We start with a small helical binder of 81 residues, which lies across the beta strands of its target, a DUF1579 domain-containing protein from Rhodospirillales.

Here is the target: MCRIIYRLVVALVLAGTTVTAHKAAHADESQSFLTQEERRNLLVGTWFGETPPTDGGRIQWVVHWKKDGTYSIQFRIYAPDGRTRAHMETGIWGVSGPVYFSATQGWRQGDQMVGTDTAKARFYDAYEILTLKPKLFEYRHYVTGTSYRVRKVRNGFTFPK

And here is the starting binder: MDENELFTAKEIFEMIEEEFGDFYPKKKLKVAFLAFFKEKGKNKLTLKEVEELVQEMLHFLVKHPPYSPEELAEIFKRQFR

Folding the sequences together gives this model.
């Protein structure tokens, strides 16, 4: 059985028992001093996220946020026995105040990129920015409440075997 | 396979279960499949339409990984109605 434990990992990190109030205030202050352009520039690059290890399957992803306002994201989905399946999407993204947002505009089908039906609302997503630092980005989907955590990696980063 | 060949819901879900059944629980796949199949508004789909449906399912499943089949069914009742 594959379980995605984003909530547990984010809760453990964000709810840190030692200096929770001080850490939360520090993170808010760091983020609040950045201009919109500065926040956007921090995100430009290659970032890696994954669900925590569990009894079975997991998901890993690499997102490339580009300066031109486009992104690509590659998912690797694991079966319990370690087999993997890829999924790849492209779209546009931006930052506005405390919000990171995206519109999914395409996905890979076979060897081709296929456009999404951008008239459909489900391809538009907005997230509250929880933490934004040069190497760490945490964000939470406004509708679902799912939290994500990614770390900045080299542009040549490849999925671990 | 003929580009004009049409596939029933049963045939399509069998394809989905064969390809993805080791990566996602069957109940989770079925809830997502039924929602996206119903949205197509047809009783049969071409292979190209099946491929699109599968990609829409994957997009949703990777965006909502923590939800159980029951939670997904509730989300679909509200978002696709």
């Amino acid at each position: 059985m594959c379980r995605i434990i984003y909530r547990l990992v984010v809760a453990l990190v964000l709810a840190g028992t030692t200096v929770t109030a001080h850490k939360a205030a520090h993170a808010d202050e760091s983020q609040s001093f950045l201009t919109q352009e500065e926040r956007r520039n921090l995100l430009v690059g290659t970032w890696f996220g994954e669900t925590p290890p569990t009894d079975g399957g997991r998901i890993q992803w690499v997102v490339h946020w580009k300066k031109d306002g486009t992104y690509s994201i590659q998912f690797r989905i694991y079966a319990p026995d370690g087999r993997t399946r890829a999924h790849m999407e492209t779209g546009i993204w931006g930052v506005s105040g405390p919000v990171y947002f995206s519109a999914t505009q395409g996905w890979r089908q076979g060897d081709q990129m296929v456009g999404t039906d951008t008239a459909k609302a489900r391809f538009y997503d907005a997230y509250e920015i929880l933490t934004l630092k040069p190497k760490l980005f945490e964000y939470r989907h406004y509708v679902t409440g799912t939290s994500y955590r990614v770390r900045k990696v080299r542009n040549g980063f490849t999925f671990p075997k | 396979m003929d580009e004009n060949e049409l596939f029933t819901a049963k045939e399509i879900f069998e394809m989905i279960e064969e390809e993805f059944g080791d990566f996602y629980p069957k109940k989770k796949l079925k809830v997502a499949f039924l929602a996206f199949f119903k949205e197509k508004g047809k009783n049969k789909l071409t292979l190209k339409e099946v491929e699109e449906l599968v990609q829409e399912m994957l997009h949703f499943l990777v965006k909502h990984p923590p939800y159980s089949p029951e939670e997904l069914a509730e989300i679909f009742k509200r978002q696709f109605r």

Every structure and every effect on binding comes from a computational prediction, and none is measured.

From the binder's helix 1, Phe20 and Phe23 rest against target Arg85. Along helix 3, Gln55, Glu56 and His59 gather around target Trp107, while Val62 meets target Phe75 and Ile77. Helices 2 and 4 both reach target Arg122. This design is our first lead.

Round one is Glu56Tyr+Leu58His, in helix 3. Glu56 touches target Trp107 and forms salt bridges with Lys120 and Arg122, and Leu58 lies against target His87. When the pair is modeled, the complex is about as stable as before, so the lead stays. The tyrosine meets target Arg122 and Phe123, and the histidine keeps the His87 contact. New packing may offset the lost salt bridges.

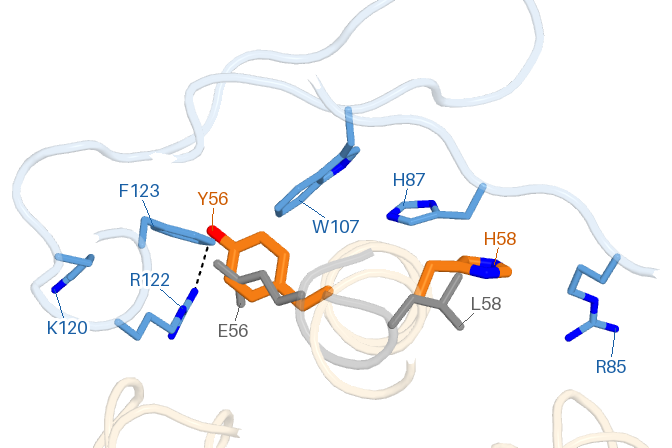
Glu56Tyr+Leu58His, with old side chains in gray, new ones in orange, and target residues including His87, Trp107 and Arg122 in blue. In every panel, a dashed line is a polar contact in that particular model; the text follows the consensus of the predictions, so the two can differ.

Round two tries Phe80Leu, where helix 4 leans on target Arg122. Carrying it, the binder probably binds much like the current lead, which we keep. Leucine reaches the same arginine, so the aromatic ring seems dispensable.

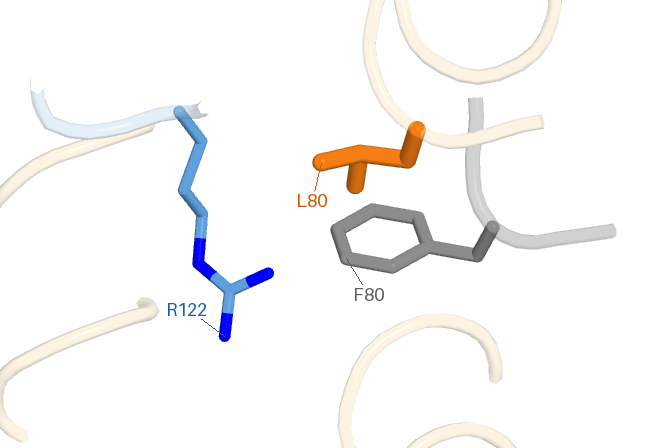
Phe80Leu beside target Arg122.

Round three is Phe20Glu, replacing a helix 1 ring that rests on target Arg85. Here the mutation sharply lowers predicted binding and is dropped. No reliable pose emerges. You might expect glutamate to pair with arginine, but this site apparently needs nonpolar packing more than charge.

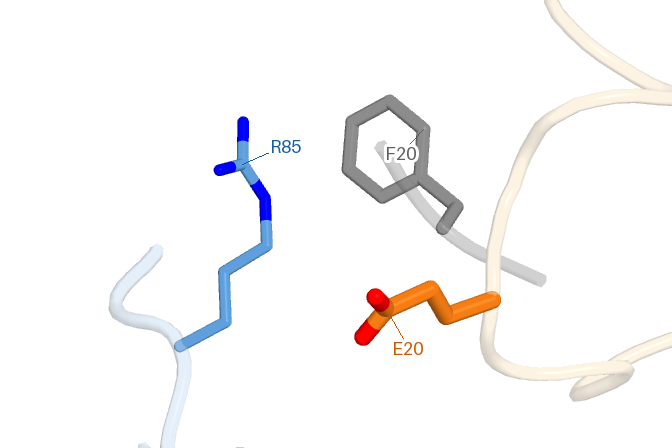
Phe20Glu laid onto the earlier pose, next to target Arg85.

In round four, Gln55Asn shortens a helix 3 side chain that touches target Trp107 and Gln109. This variant is predicted to bind more strongly and becomes the current lead. Asparagine keeps Trp107, adds target His87, and hydrogen-bonds to target Gln109 and the backbone of Arg108. The shorter amide probably sits at a better distance from that strand.

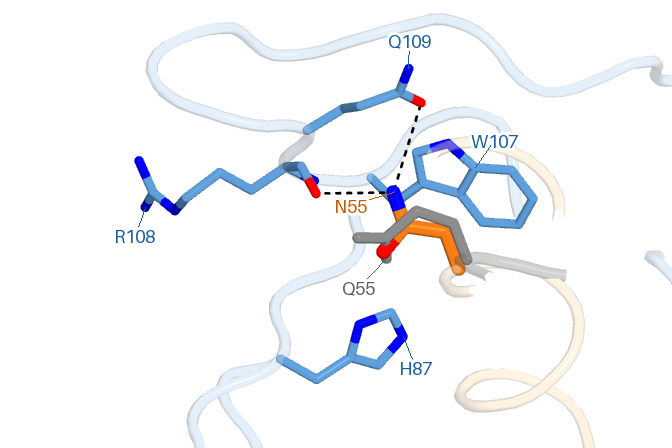
Gln55Asn among target His87, Trp107, Arg108 and Gln109.

Round five is Phe36Trp+Tyr67Arg. Phe36, in helix 2, contacts target Arg122, and Tyr67, in a loop, hydrogen-bonds to target Thr146 and the Thr144 backbone. Once modeled, the complex shows little change in stability, and the lead stands. The pose shifts, the tryptophan finds no steady partner, and the arginine only grazes the target. Contacts gained elsewhere, such as binder Leu58 against target Arg85, may compensate.

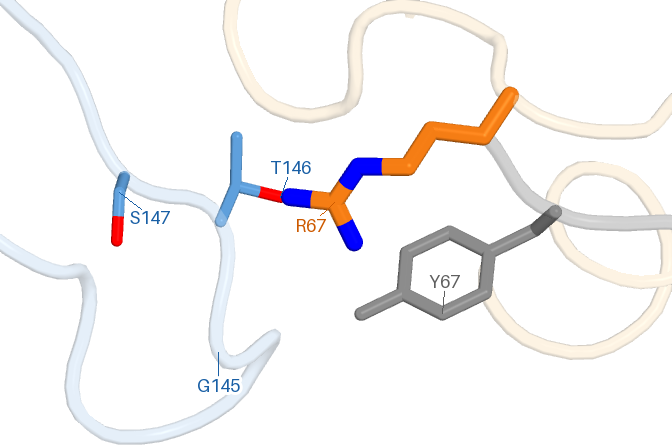
Tyr67Arg near target Gly145, Thr146 and Ser147, with the old binder laid onto the new pose.

Round six, Asp22Ala+Glu56Asn, removes acids from helices 1 and 3 that form salt bridges with target Arg83 and Arg122, respectively. Carrying both, the binder is expected to bind more strongly, and it takes the lead. Alanine only brushes the target, while asparagine stays on target Trp107 and hydrogen-bonds to Arg122. Those salt bridges appear unnecessary, though we cannot say which mutation brings the gain.

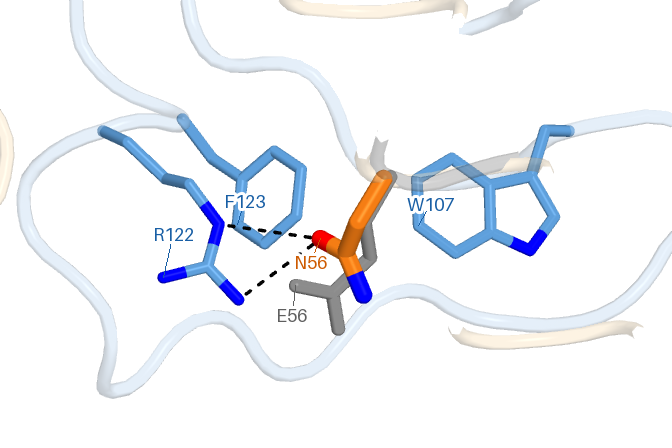
Glu56Asn with target Trp107, Arg122 and Phe123.

Round seven is Lys63Arg, at the end of helix 3. The lysine pairs with target Asp125 and has a backbone hydrogen bond to target Tyr148. Here predicted binding holds steady, so lysine stays. Arginine keeps the backbone bond, moves its salt bridge to target Glu89, and hydrogen-bonds to target Tyr71 and Thr104. In this background, that looks like an even trade.

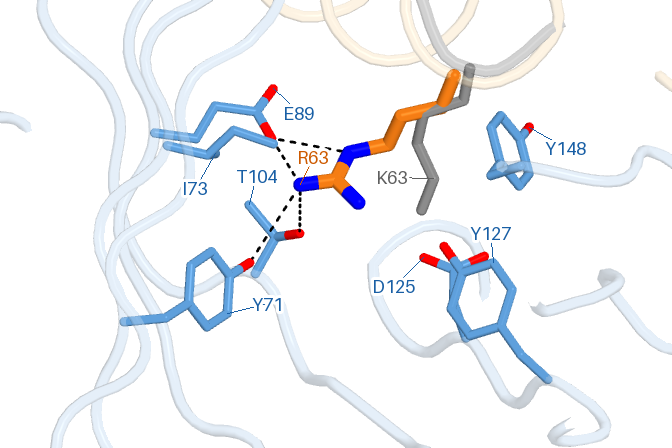
Lys63Arg among target Tyr71, Glu89, Thr104, Asp125 and Tyr148.

Round eight combines Glu52Asp+Phe76Ala+Gln79Leu. Glu52, in helix 3, skims target Trp107 and Gln109. In helix 4, Phe76 has no steady target contact and Gln79 just reaches target Arg122. The variant is a stronger binder in the prediction and becomes the current lead. Leu79 now rests on target Thr144, while Asp52 remains marginal and Ala76 has no steady partner. The leucine's packing is a plausible contributor, but no variant isolates it.

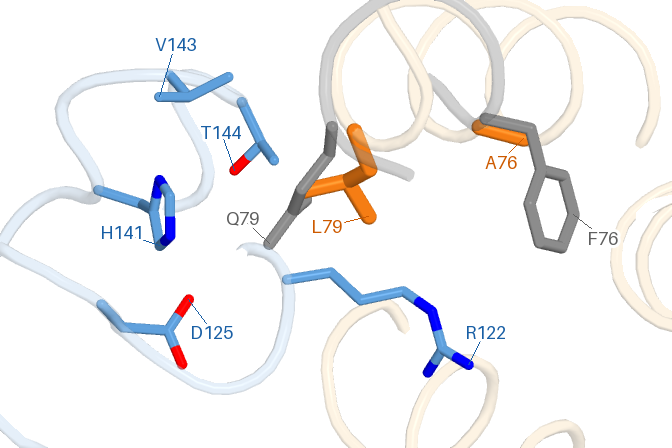
Gln79Leu and Phe76Ala near target Arg122, Val143 and Thr144.

Round nine is Lys63Glu+Arg78Gln. Lys63 still pairs with target Asp125, and Arg78, in helix 4, lightly touches target Val143 and Thr144. When these are modeled, the complex is greatly destabilized, and we keep the lead. There is no dependable pose to inspect. An acid near target Asp125 and Glu89 would likely be repelled, although Arg78Gln may share the blame.

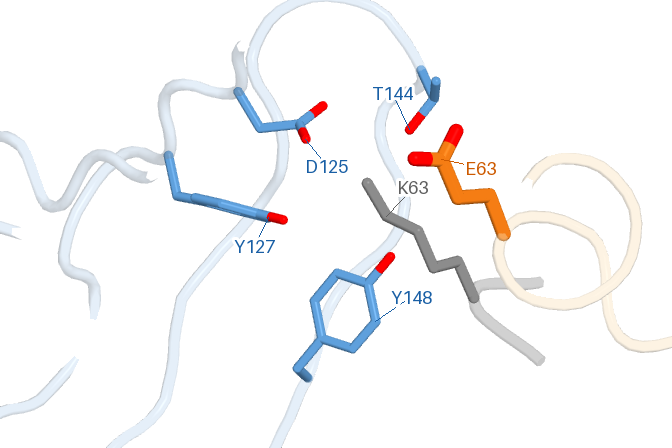
Lys63Glu laid onto the earlier pose, near target Asp125, Tyr127 and Tyr148.

Round ten tries Asp52Pro, at the position skimming target Trp107. Carrying proline, the binder is predicted to be weaker than the current lead, so aspartate stays. The contacts change little and do not explain the loss. Proline lacks the backbone amide hydrogen that a helix uses, so it may strain helix 3.

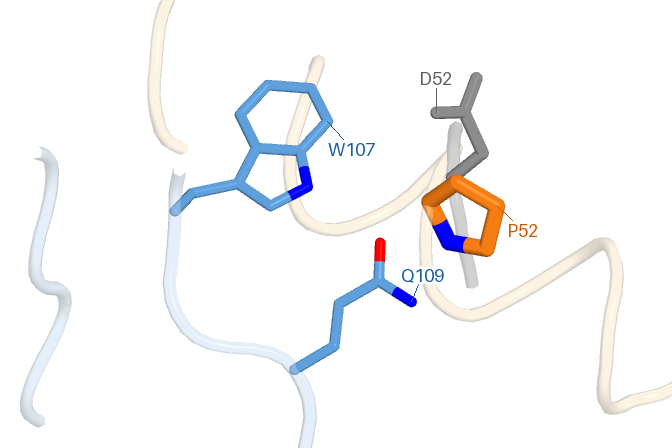
Asp52Pro beside target Trp107 and Gln109.

Round eleven is Phe23Asp+Pro65Tyr. Phe23 spreads over target Ile77 to Ala79 and Arg83 to Arg85, and Pro65, in the loop after helix 3, sits on target Thr51 and Ile59. Here computed binding falls steeply, and the pair is set aside. The binder cannot be placed with confidence. Swapping a broad ring for a small acid could account for that, but so could crowding from the tyrosine.

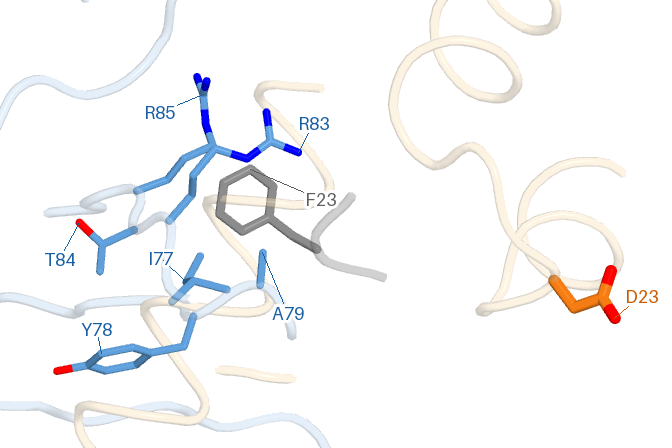
Phe23Asp laid onto the earlier pose, against target Ile77 to Ala79 and Arg83 to Arg85.

Round twelve, Phe23Tyr, changes the same ring on the same patch. This variant is essentially no different in predicted binding, and phenylalanine stays. Tyrosine preserves the packing and adds a hydrogen bond to the backbone of target Thr84, which suggests that the ring does most of the work.

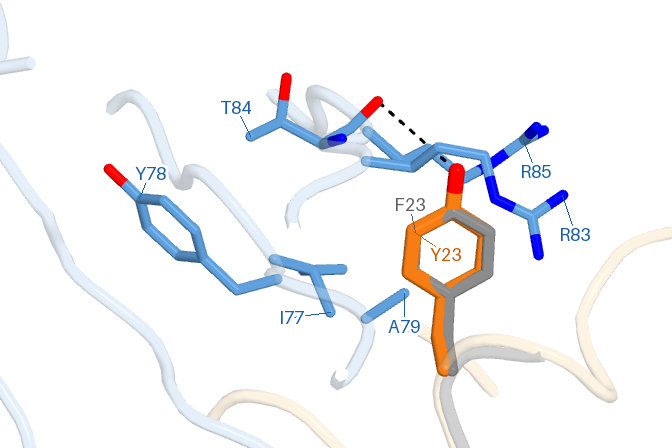
Phe23Tyr with target Ile77, Tyr78, Thr84 and Arg85.

Round thirteen is Leu47Asn+Lys63Arg+Arg78Glu. Leu47, in helix 3, has no steady target contact, Lys63 pairs with target Asp125, and Arg78 grazes target Val143 and Thr144. When all three are modeled, the complex is largely unaffected, and none is kept. Arg63 again turns to target Glu89, Glu78 brushes Val143, and Asn47 finds no partner. The effects could be small, or they could cancel.

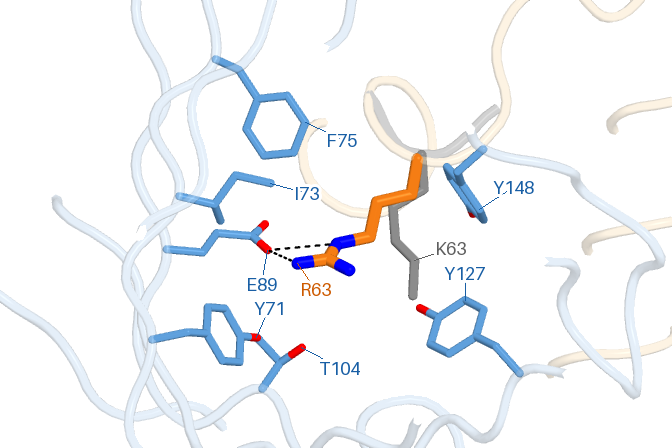
Lys63Arg near target Tyr71, Glu89 and Tyr148.

Round fourteen, Phe20Asp, returns to the helix 1 ring on target Arg85. Carrying aspartate, the binder is expected to be far weaker, and the lead is unchanged. As with glutamate, no trustworthy pose appears, again suggesting that an acid cannot replace this packing.

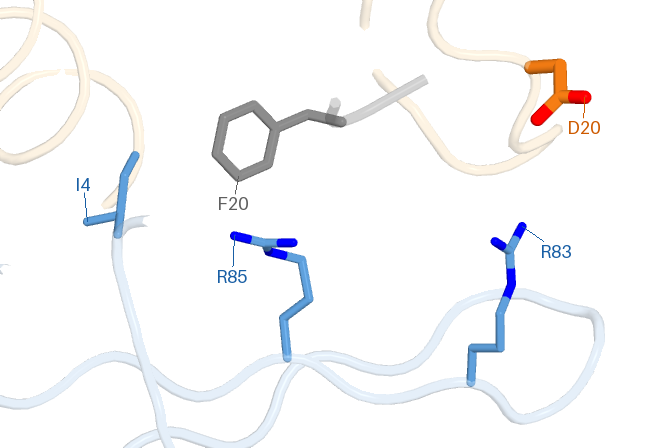
Phe20Asp laid onto the earlier pose, near target Arg83 and Arg85.

Round fifteen is Phe20Ile+Tyr24Gln+Lys63Ser. Phe20 touches target Arg85, Tyr24 reaches from a loop to target Ile77, and Lys63 pairs with target Asp125. Here predicted binding drops a long way, and the lead stays. The pose shifts. Isoleucine still meets Arg85, but glutamine loses Ile77 and serine keeps only the backbone bond to target Tyr148. These losses may add up, and we cannot separate them.

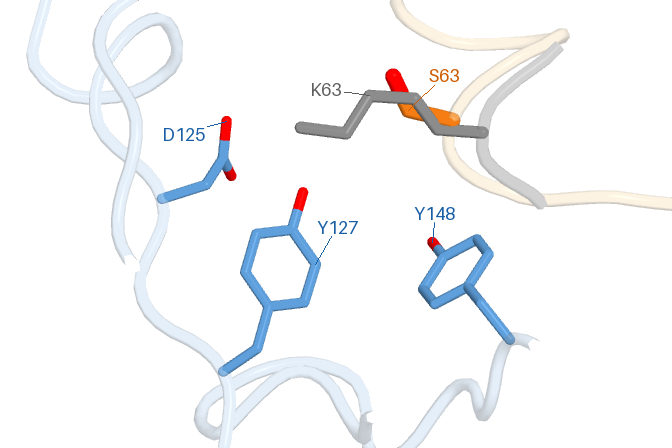
Lys63Ser with target Asp125, Tyr127 and Tyr148.

Round sixteen puts Lys63Arg alone on the current lead, where lysine contacts target Asp125 and Tyr148. The variant is predicted to be a stronger binder and takes the lead. Arginine pairs with target Glu89 and keeps the backbone bond to Tyr148. That switch also occurred in rounds seven and thirteen, so the contacts alone do not explain the gain. Its value may depend on the surrounding sequence.

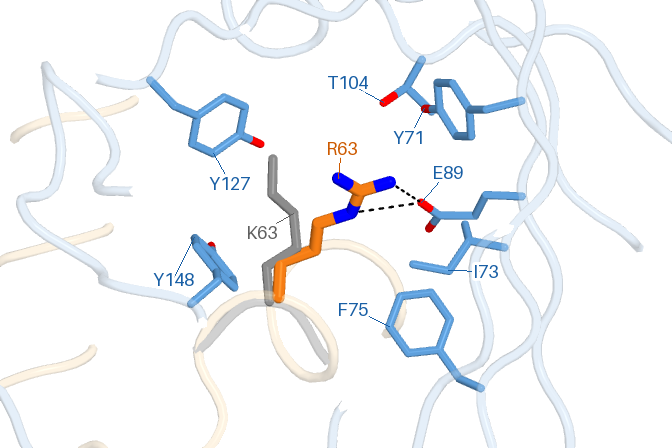
Lys63Arg among target Tyr71, Glu89, Thr104 and Tyr148.

That gives us the best design overall, Asp22Ala+Glu52Asp+Gln55Asn+Glu56Asn+Lys63Arg+Phe76Ala+Gln79Leu, with a confidently modeled interface and far better predicted binding than the start.

Here is its sequence: MDENELFTAKEIFEMIEEEFGAFYPKKKLKVAFLAFFKEKGKNKLTLKEVEDLVNNMLHFLVRHPPYSPEELAEIAKRLFR

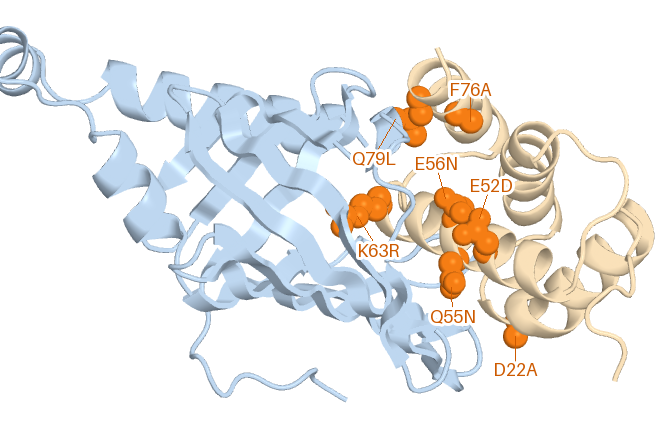
The whole final complex, with the target in pale blue, the binder in pale orange, and side chains that differ from the start as orange spheres.

So what does this target want? The predictions favor nonpolar packing on target Arg85 and Ile77, with phenylalanine at binder position 20 and phenylalanine or tyrosine at 23. Around target Trp107 they favor short amides, with Asn55 helping on its own and Asn56 as part of a pair. At binder position 63 they favor a positive charge, in the final background an arginine facing target Glu89. Binder His59 and Val62 sit centrally but were never varied, and Leu79 on target Thr144 has support only in combination.

The predictions argue against acids at binder position 20 and proline at 52, and, less directly, against acids at 23 or 63. They also give no automatic reward for an added polar contact, so preserve the aromatic packing first and then adjust the length and charge of the side chains along helix 3.